The starting design is a 73-residue minibinder with three helices, modelled against an integrating conjugative element protein from Pseudoalteromonas. All structures are computed, and every change in binding is a prediction rather than a measurement.

Target sequence: MATVGKTKPAEEYYTNLSFRDSKVDAEKASKLLKEARNSISREMFFPLVPSNMQPGVMKGFKFKETKRVQPFAVVGTDPLSIKWLRFRFDKLAELNAPIYVVEAESFQQLQAFSSEFSGLKFVPSSGDGIGKELKVGAYPFLVTSTGVWQ

Starting design: QKFLSIKEVYRLLFLYFIPPLYSKKGYPDEKAEAVLREIFIENGISEEAAKELIEDFLENADEYIEEFLSFFN

Backbone model:
Amino acid sequence: MATVGKTKPAEEYYTNLSFRDSKVDAEKASKLLKEARNSISREMFFPLVPSNMQPGVMKGFKFKETKRVQPFAVVGTDPLSIKWLRFRFDKLAELNAPIYVVEAESFQQLQAFSSEFSGLKFVPSSGDGIGKELKVGAYPFLVTSTGVWQ
Amino acid sequence: QKFLSIKEVYRLLFLYFIPPLYSKKGYPDEKAEAVLREIFIENGISEEAAKELIEDFLENADEYIEEFLSFFN
């Protein structure tokens, strides 16, 4: 008899309600996260859209004191990032620096983008924390223990 | 009132904490945690729930990082 289409408004509504206002809600949220791990797919991480950075030229700078940081880079899938990766390829590979990708429309786009750079490790990321910590509003850049370099 | 699905919460936890955890020395950058807490609270998650979500994720960070990286290798 029933021909009503199915929706998921209850799951979203329940999730928001279970996260509000109490320790009971926090315990339910943690349980729900553990259960949701089994349904995670790589597609849910896209699109990657930075909220406080954009492609652009930036001036490198030294830290006042050496930081305990393993080298890493921050890039998008934009033309400037591509040119920069070609320019820095040997250095990035030598450092074994993970490349955090903060802008990409889809997994397929990221996969196509990364295929030119075999030997580098690309990892999706928001980049928002890095940008705020380093006070950097533009990518691409390389971070080492001594500074931030374009 | 804004709403975050459980998948969106999980997505944010991964994307914000992967870079701070790249050293494998464990403790994430306080700035990344502060940014994520602000996003959770702005989207209707209580301070207590945000704290518990972040603490659970960080307590299990090695397992979560391995799982996340497996999606992209």

The binder's first helix lies along the target from F19 and L33, past F45, to Y100. Its second helix meets target K132 and E133, while its third runs past target R37 and ends in aromatic residues around target F45. Each trial places substitutions in the template, the best design so far, which is initially this one. Residues belong to the binder unless labelled as the target's.

In trial 1, L15E+E67Q+F72I is predicted to impair binding severely. L15 normally nestles against target F45, L48 and P124, F72 sits in a largely aromatic patch, and E67 forms a salt bridge with target R37. The variant has no reliable pose, plausibly because it puts charge on a nonpolar surface, shrinks an aromatic contact and neutralizes an ion pair all at once.

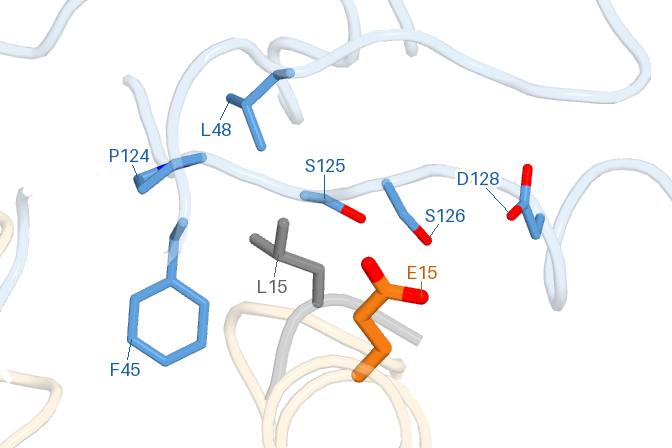
L15E near target F45, L48 and P124, with the old side chain gray, the new one orange and target residues blue. Each close-up shows one of several predicted models, with close polar atoms joined by dashes; the description keeps to bonds found in a majority of the models.

Relative to the template, Q1Y+I6R in trial 2 seems to disfavor the modelled complex. Q1 has no lasting contact, whereas I6 lies among target F19, L32, L33 and A36. The new contacts cannot be read with confidence, but arginine's charge probably suits that greasy surface poorly.

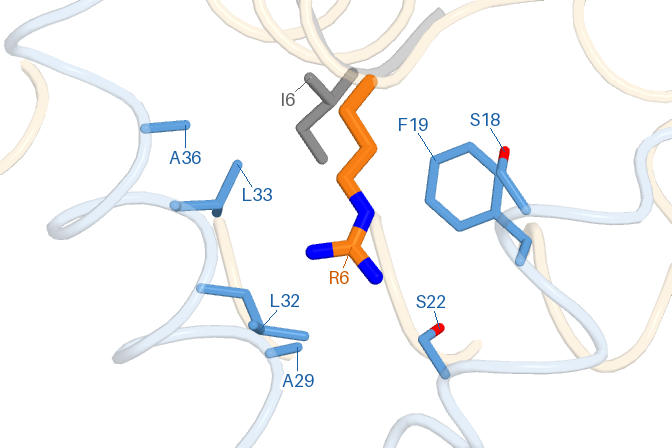
I6R near target F19, L32, L33 and A36.

In predicted binding, Y22K+E67R in trial 3 is a step backward. Y22 gives up the ring that rests on target Y100, and E67R sets a positive charge where target R37 had an acidic partner. Either could explain why the variant is not placed convincingly.

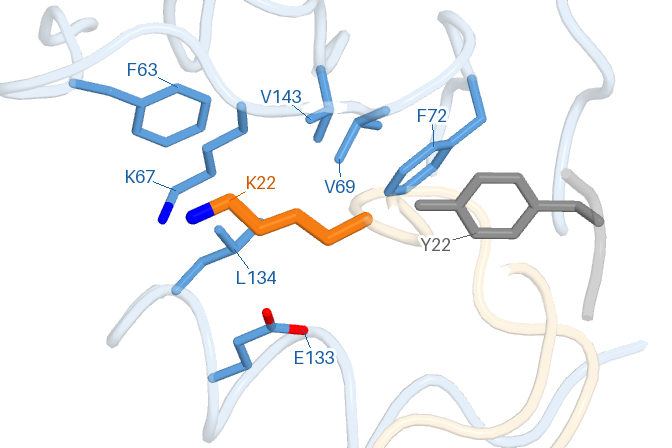
Y22K, laid onto the earlier design's pose, with target V69, F72 and E133.

Here is what P19H+K31R+I45M does in trial 4: it lowers predicted affinity. In the template, P19 touches target Y100, S125 and I130, K31 touches target E133, and I45 touches target F19. The variant's position is uncertain. K31R and I45M preserve their chemical character, so losing the compact proline is a reasonable suspect.

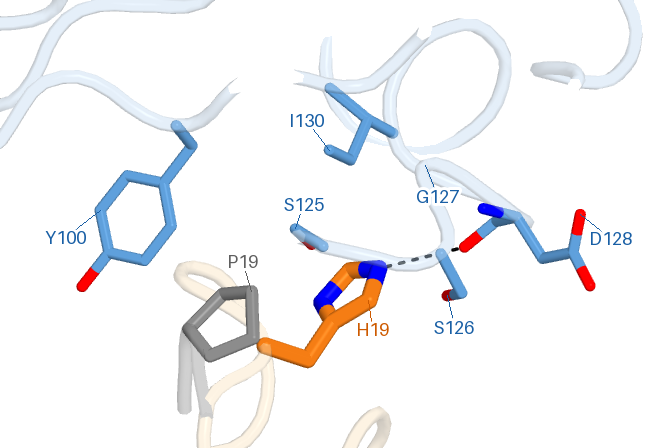
P19H near target Y100, S125 and I130.

The computed verdict on S5Y+P19N in trial 5 is reduced binding, again without a dependable pose. S5 only grazes target T15. With both histidine and asparagine appearing in weaker designs, position 19 may need proline's small nonpolar ring or its effect on helix shape, though neither substitution is tested alone.

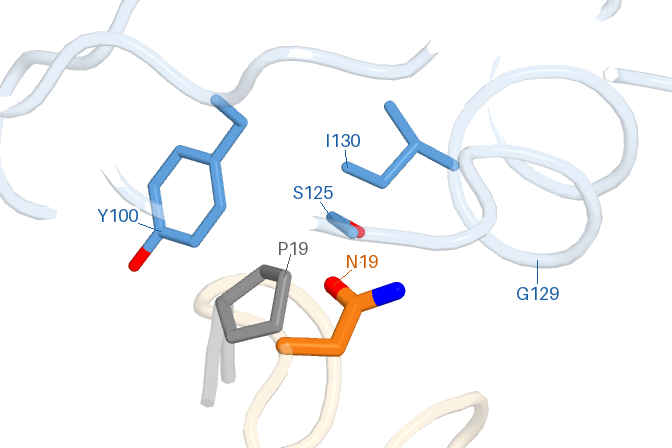
P19N near target Y100, S125 and I130.

Swapped into the template in trial 6, V9Y+S23Q+K31N is expected to weaken binding. V9 fits against target F19 and L33, where tyrosine may be too bulky. S23, which brushes target Q70, also grows, and K31 loses its charge beside target E133. No trustworthy pose separates these effects.

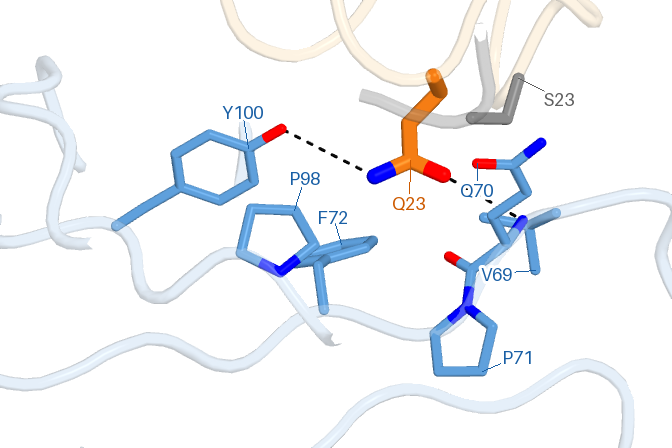
S23Q near target Q70, F72 and Y100.

In trial 7, Y10A+L13F+E63K appears to strongly disfavor the predicted complex, leaving its arrangement unresolved. Y10 spans target L33, R37 and I40, a surface alanine cannot cover, and L13 only skims target L33. E63K turns a salt bridge with target R37 into a likely repulsion, so that arginine probably loses both packing and charge compensation.

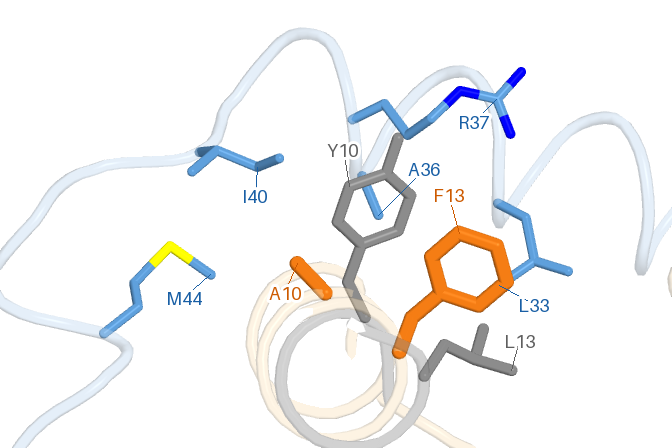
Y10A and L13F near target L33, R37 and I40.

For modelled binding, F14E+L15A+I45A in trial 8 is a large step backward. F14 and L15 both lean on target F45, and I45 on target F19. Glutamate and two alanines strip away much of this hydrophobic surface, which may be why no clear pose emerges.

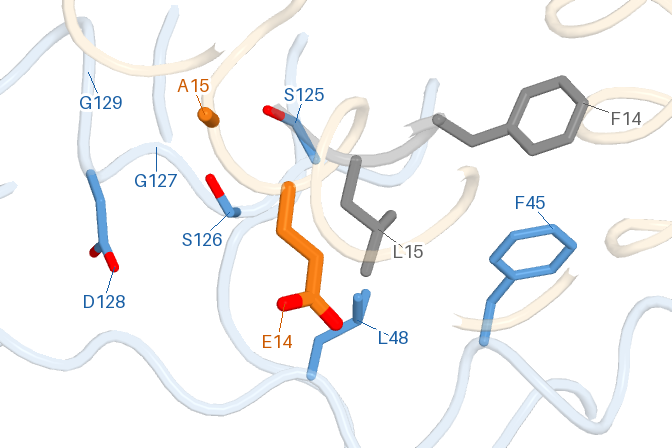
L15A and F14E, laid onto the earlier design's pose, near target F45, L48 and S126.

Trial 9 introduces V35Y+A49R+F72N, and predicted affinity falls. V35 lies against target K132 and A49 against target F19 and A26, so larger residues could crowd both spots. Asparagine cannot reproduce the packing of F72 against target F45, F46 and F107. With the placement in doubt, these remain inferences.

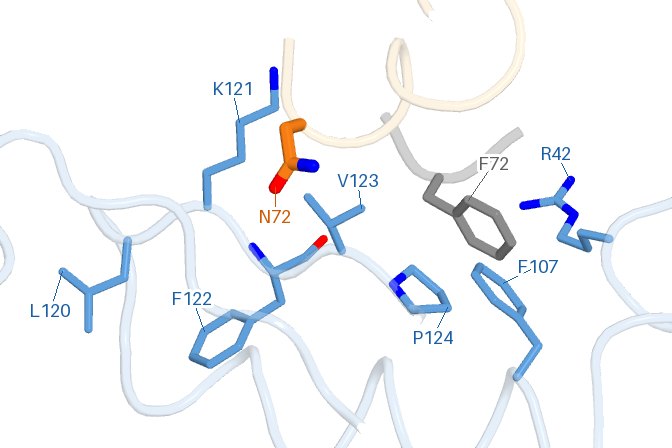
F72N, laid onto the earlier design's pose, near target R42, F107 and P124.

The prediction for F3Y+L15F+K25I in trial 10 is sharply reduced binding, with no settled pose. F3 contacts target N16, and K25 scarcely reaches target Q70. Position 15 has now been charged, smaller and larger, always in much weaker designs. Leucine's particular shape may matter, perhaps by positioning its backbone to hydrogen-bond with target S125 and S126.

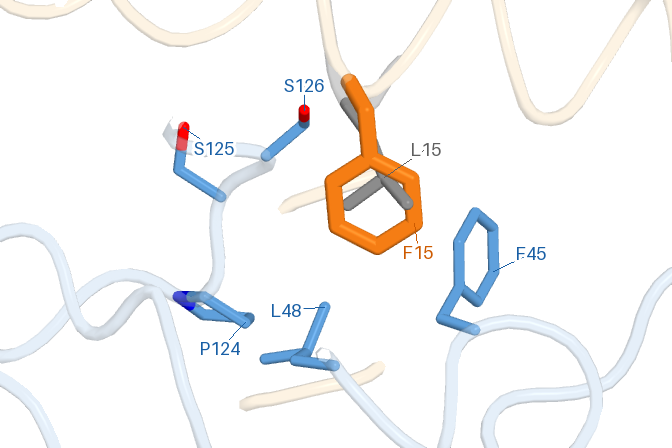
L15F near target F45, L48, P124 and S126.

Placed in the template in trial 11, K25P+F72Y greatly impairs predicted binding. Tyrosine adds only a hydroxyl, but the snug site around target F45, F46 and F107 may have no room or partner for it. Proline could also distort the loop at position 25, and the uncertain pose cannot distinguish these possibilities.

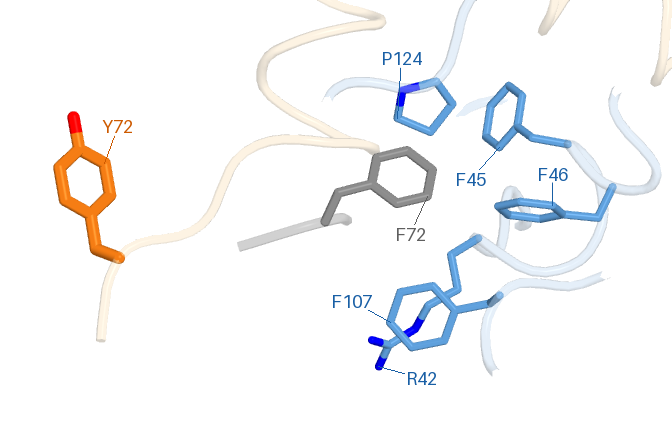
F72Y, laid onto the earlier design's pose, near target F45, F46 and F107.

In trial 12, F3K+V35E+F71L seems to leave modelled complex formation about the same. Position 3 shifts from target N16 to S18, and E35 gives up valine's contact with target K132, only brushing target G129. L71 keeps the packing on target R42 and F45 and adds a backbone hydrogen bond to that arginine, while Y16 loses its bond to target D128. Gains and losses may cancel, and the template remains the starting design.

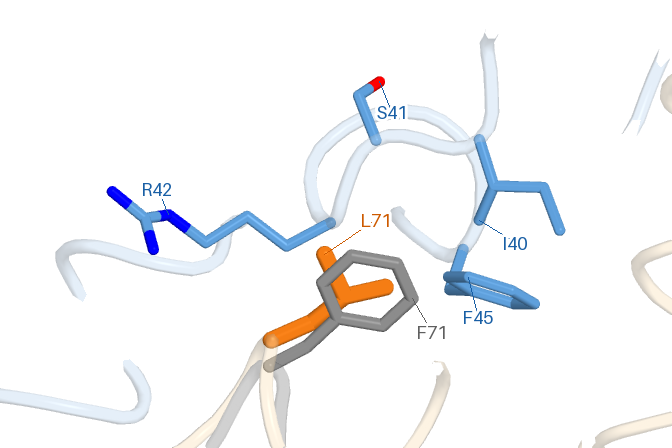
F71L near target I40, S41, R42 and F45.

In predicted binding, Y22I+P28L in trial 13 is an improvement. Tyrosine's packing on target Y100 gives way to isoleucine's light touch on target P98, Y100 and V123, and P19 gains a backbone hydrogen bond to target Y100. Neither residue at position 28 makes a steady contact. The contacts explain little, though a smaller nonpolar residue at 22 may let the helix settle differently. Both substitutions join the template.

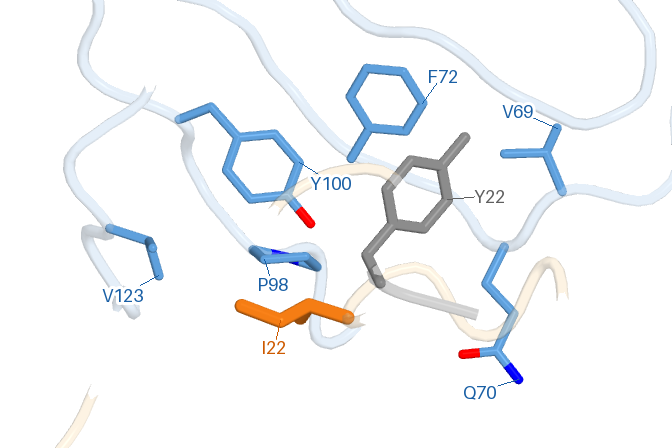
Y22I near target P98, Y100 and V123.

What V9I+D56Y does in trial 14 is lower expected affinity. I9 touches target T15 in place of target F19 and L33. Y56 packs along target A26, A29 and S30 and hydrogen-bonds to the serine, but the salt bridge from D56 to target K34 is gone. As with V9Y, extra bulk at position 9 may fit poorly.

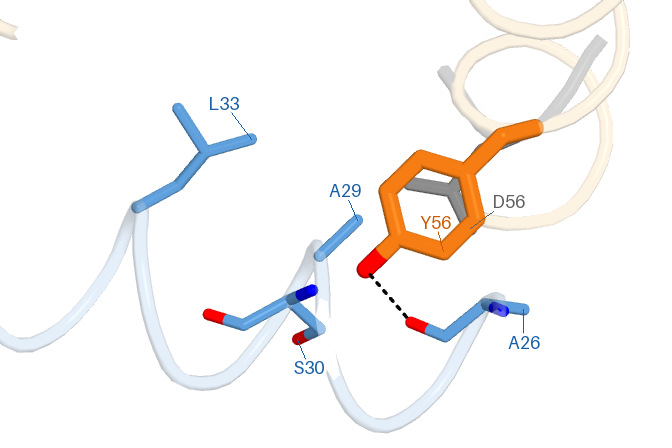
D56Y, with the old binder laid onto the new pose, near target A26, A29 and S30.

The verdict on I22Q+K31H in trial 15 is reduced predicted binding. Q22 hydrogen-bonds to target Y100, but S23 loses its own bond to that tyrosine. H31 packs against and hydrogen-bonds to target E133, where K31 has no steady contact in this template. Taken with Y22K, this suggests that a polar side chain suits position 22 poorly.

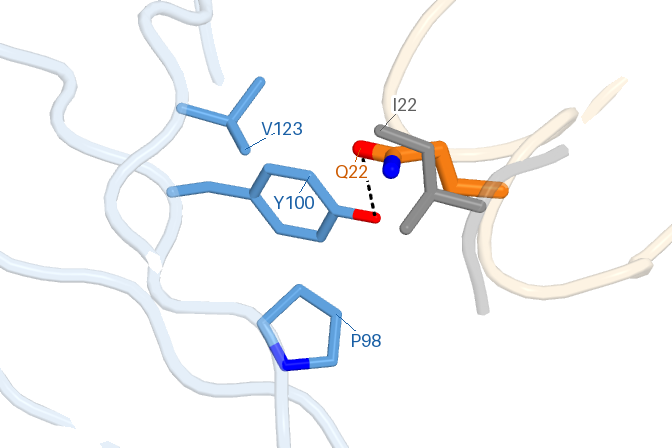
I22Q near target P98, Y100 and V123.

Swapped into the template in trial 16, D29N+Y64W weakens computed binding. N29 removes a like-charge approach to target E133, and W64 extends the contact with target R37 to target I40. Both look helpful, so the local contacts do not explain the result, although S23 does lose a backbone hydrogen bond with target Q70.

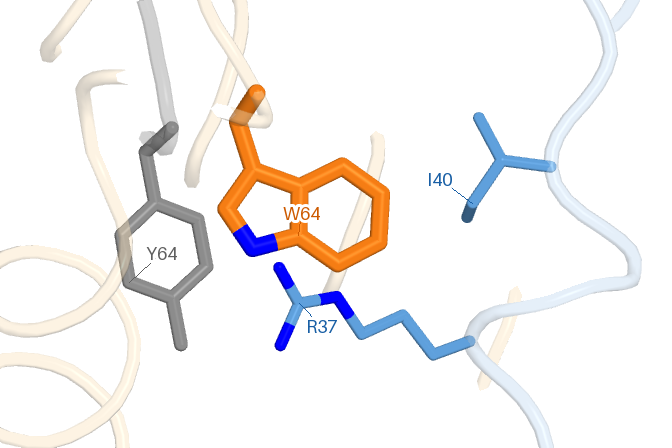
Y64W near target R37 and I40.

In trial 17, I6Q+R11M is predicted to strongly disfavor complex formation, and no credible pose remains. Glutamine, like arginine before it, brings a polar group to the nonpolar patch of target L32, L33 and A36. Methionine could mimic the packing of R11 on target M44 and F45, but not its hydrogen bonds to the backbone of target M44 and P47.

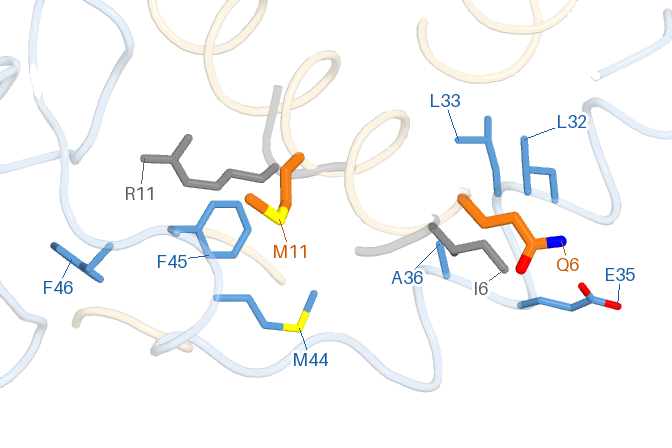
I6Q and R11M near target L32, L33, M44 and F45.

In modelled binding, K24G+K31H+V35D in trial 18 is a large improvement. D35 replaces simple packing on target K132 with a salt bridge, which the longer glutamate did not make in trial 12. H31 again engages target E133, though its presence in trial 15 shows that it does not guarantee a gain. G24 lightly touches target R68 and V69 where lysine had no lasting contact, and Y27 now packs on target K67 and V69, perhaps because glycine frees the loop. No substitution can take sole credit, and all three are kept.

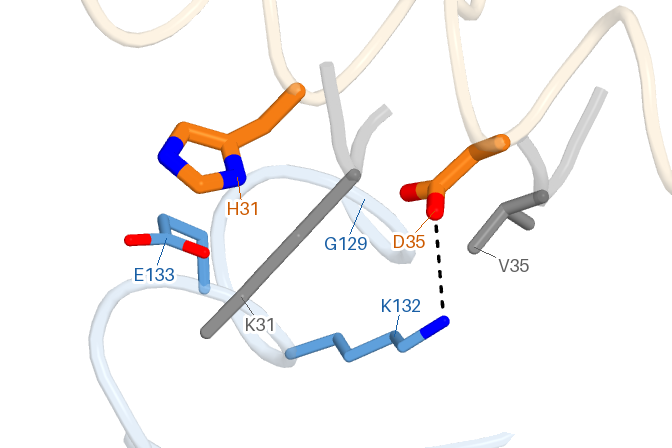
V35D and K31H near target G129, K132 and E133.

The best design is therefore the starting sequence with Y22I+K24G+P28L+K31H+V35D. It is predicted to bind far better than the start, with a confidently modelled interface in which L28 now packs on target V69, F72 and E133.

Final design: QKFLSIKEVYRLLFLYFIPPLISGKGYLDEHAEADLREIFIENGISEEAAKELIEDFLENADEYIEEFLSFFN

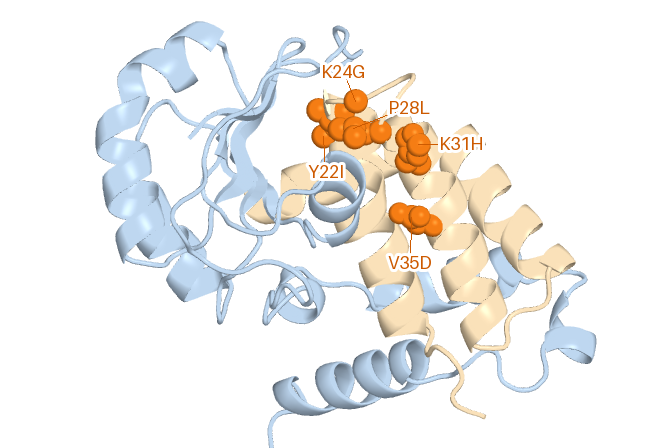
The final complex, with the target pale blue, the binder pale orange and side chains that differ from the start as orange spheres.

The predictions favor a closely fitted hydrophobic core: I6, V9 and Y10 around target L33, and F14, L15 and F72 around target F45. They also favor keeping R11 to bond with the target's backbone, P19 and a small S23 beside target Y100, and the acidic E63 and E67 facing target R37. Toward the edge, they prefer isoleucine at 22, glycine at 24, leucine at 28, histidine at 31 against target E133 and aspartate at 35 against target K132.

The changes to avoid are polar residues at 6, 19 or 22, extra bulk at 9, positive charge opposite target R37, and replacement of L15 or F72, even by similar residues. Because every trial combines substitutions, these preferences are inferred, and they are firmest where several different replacements point the same way.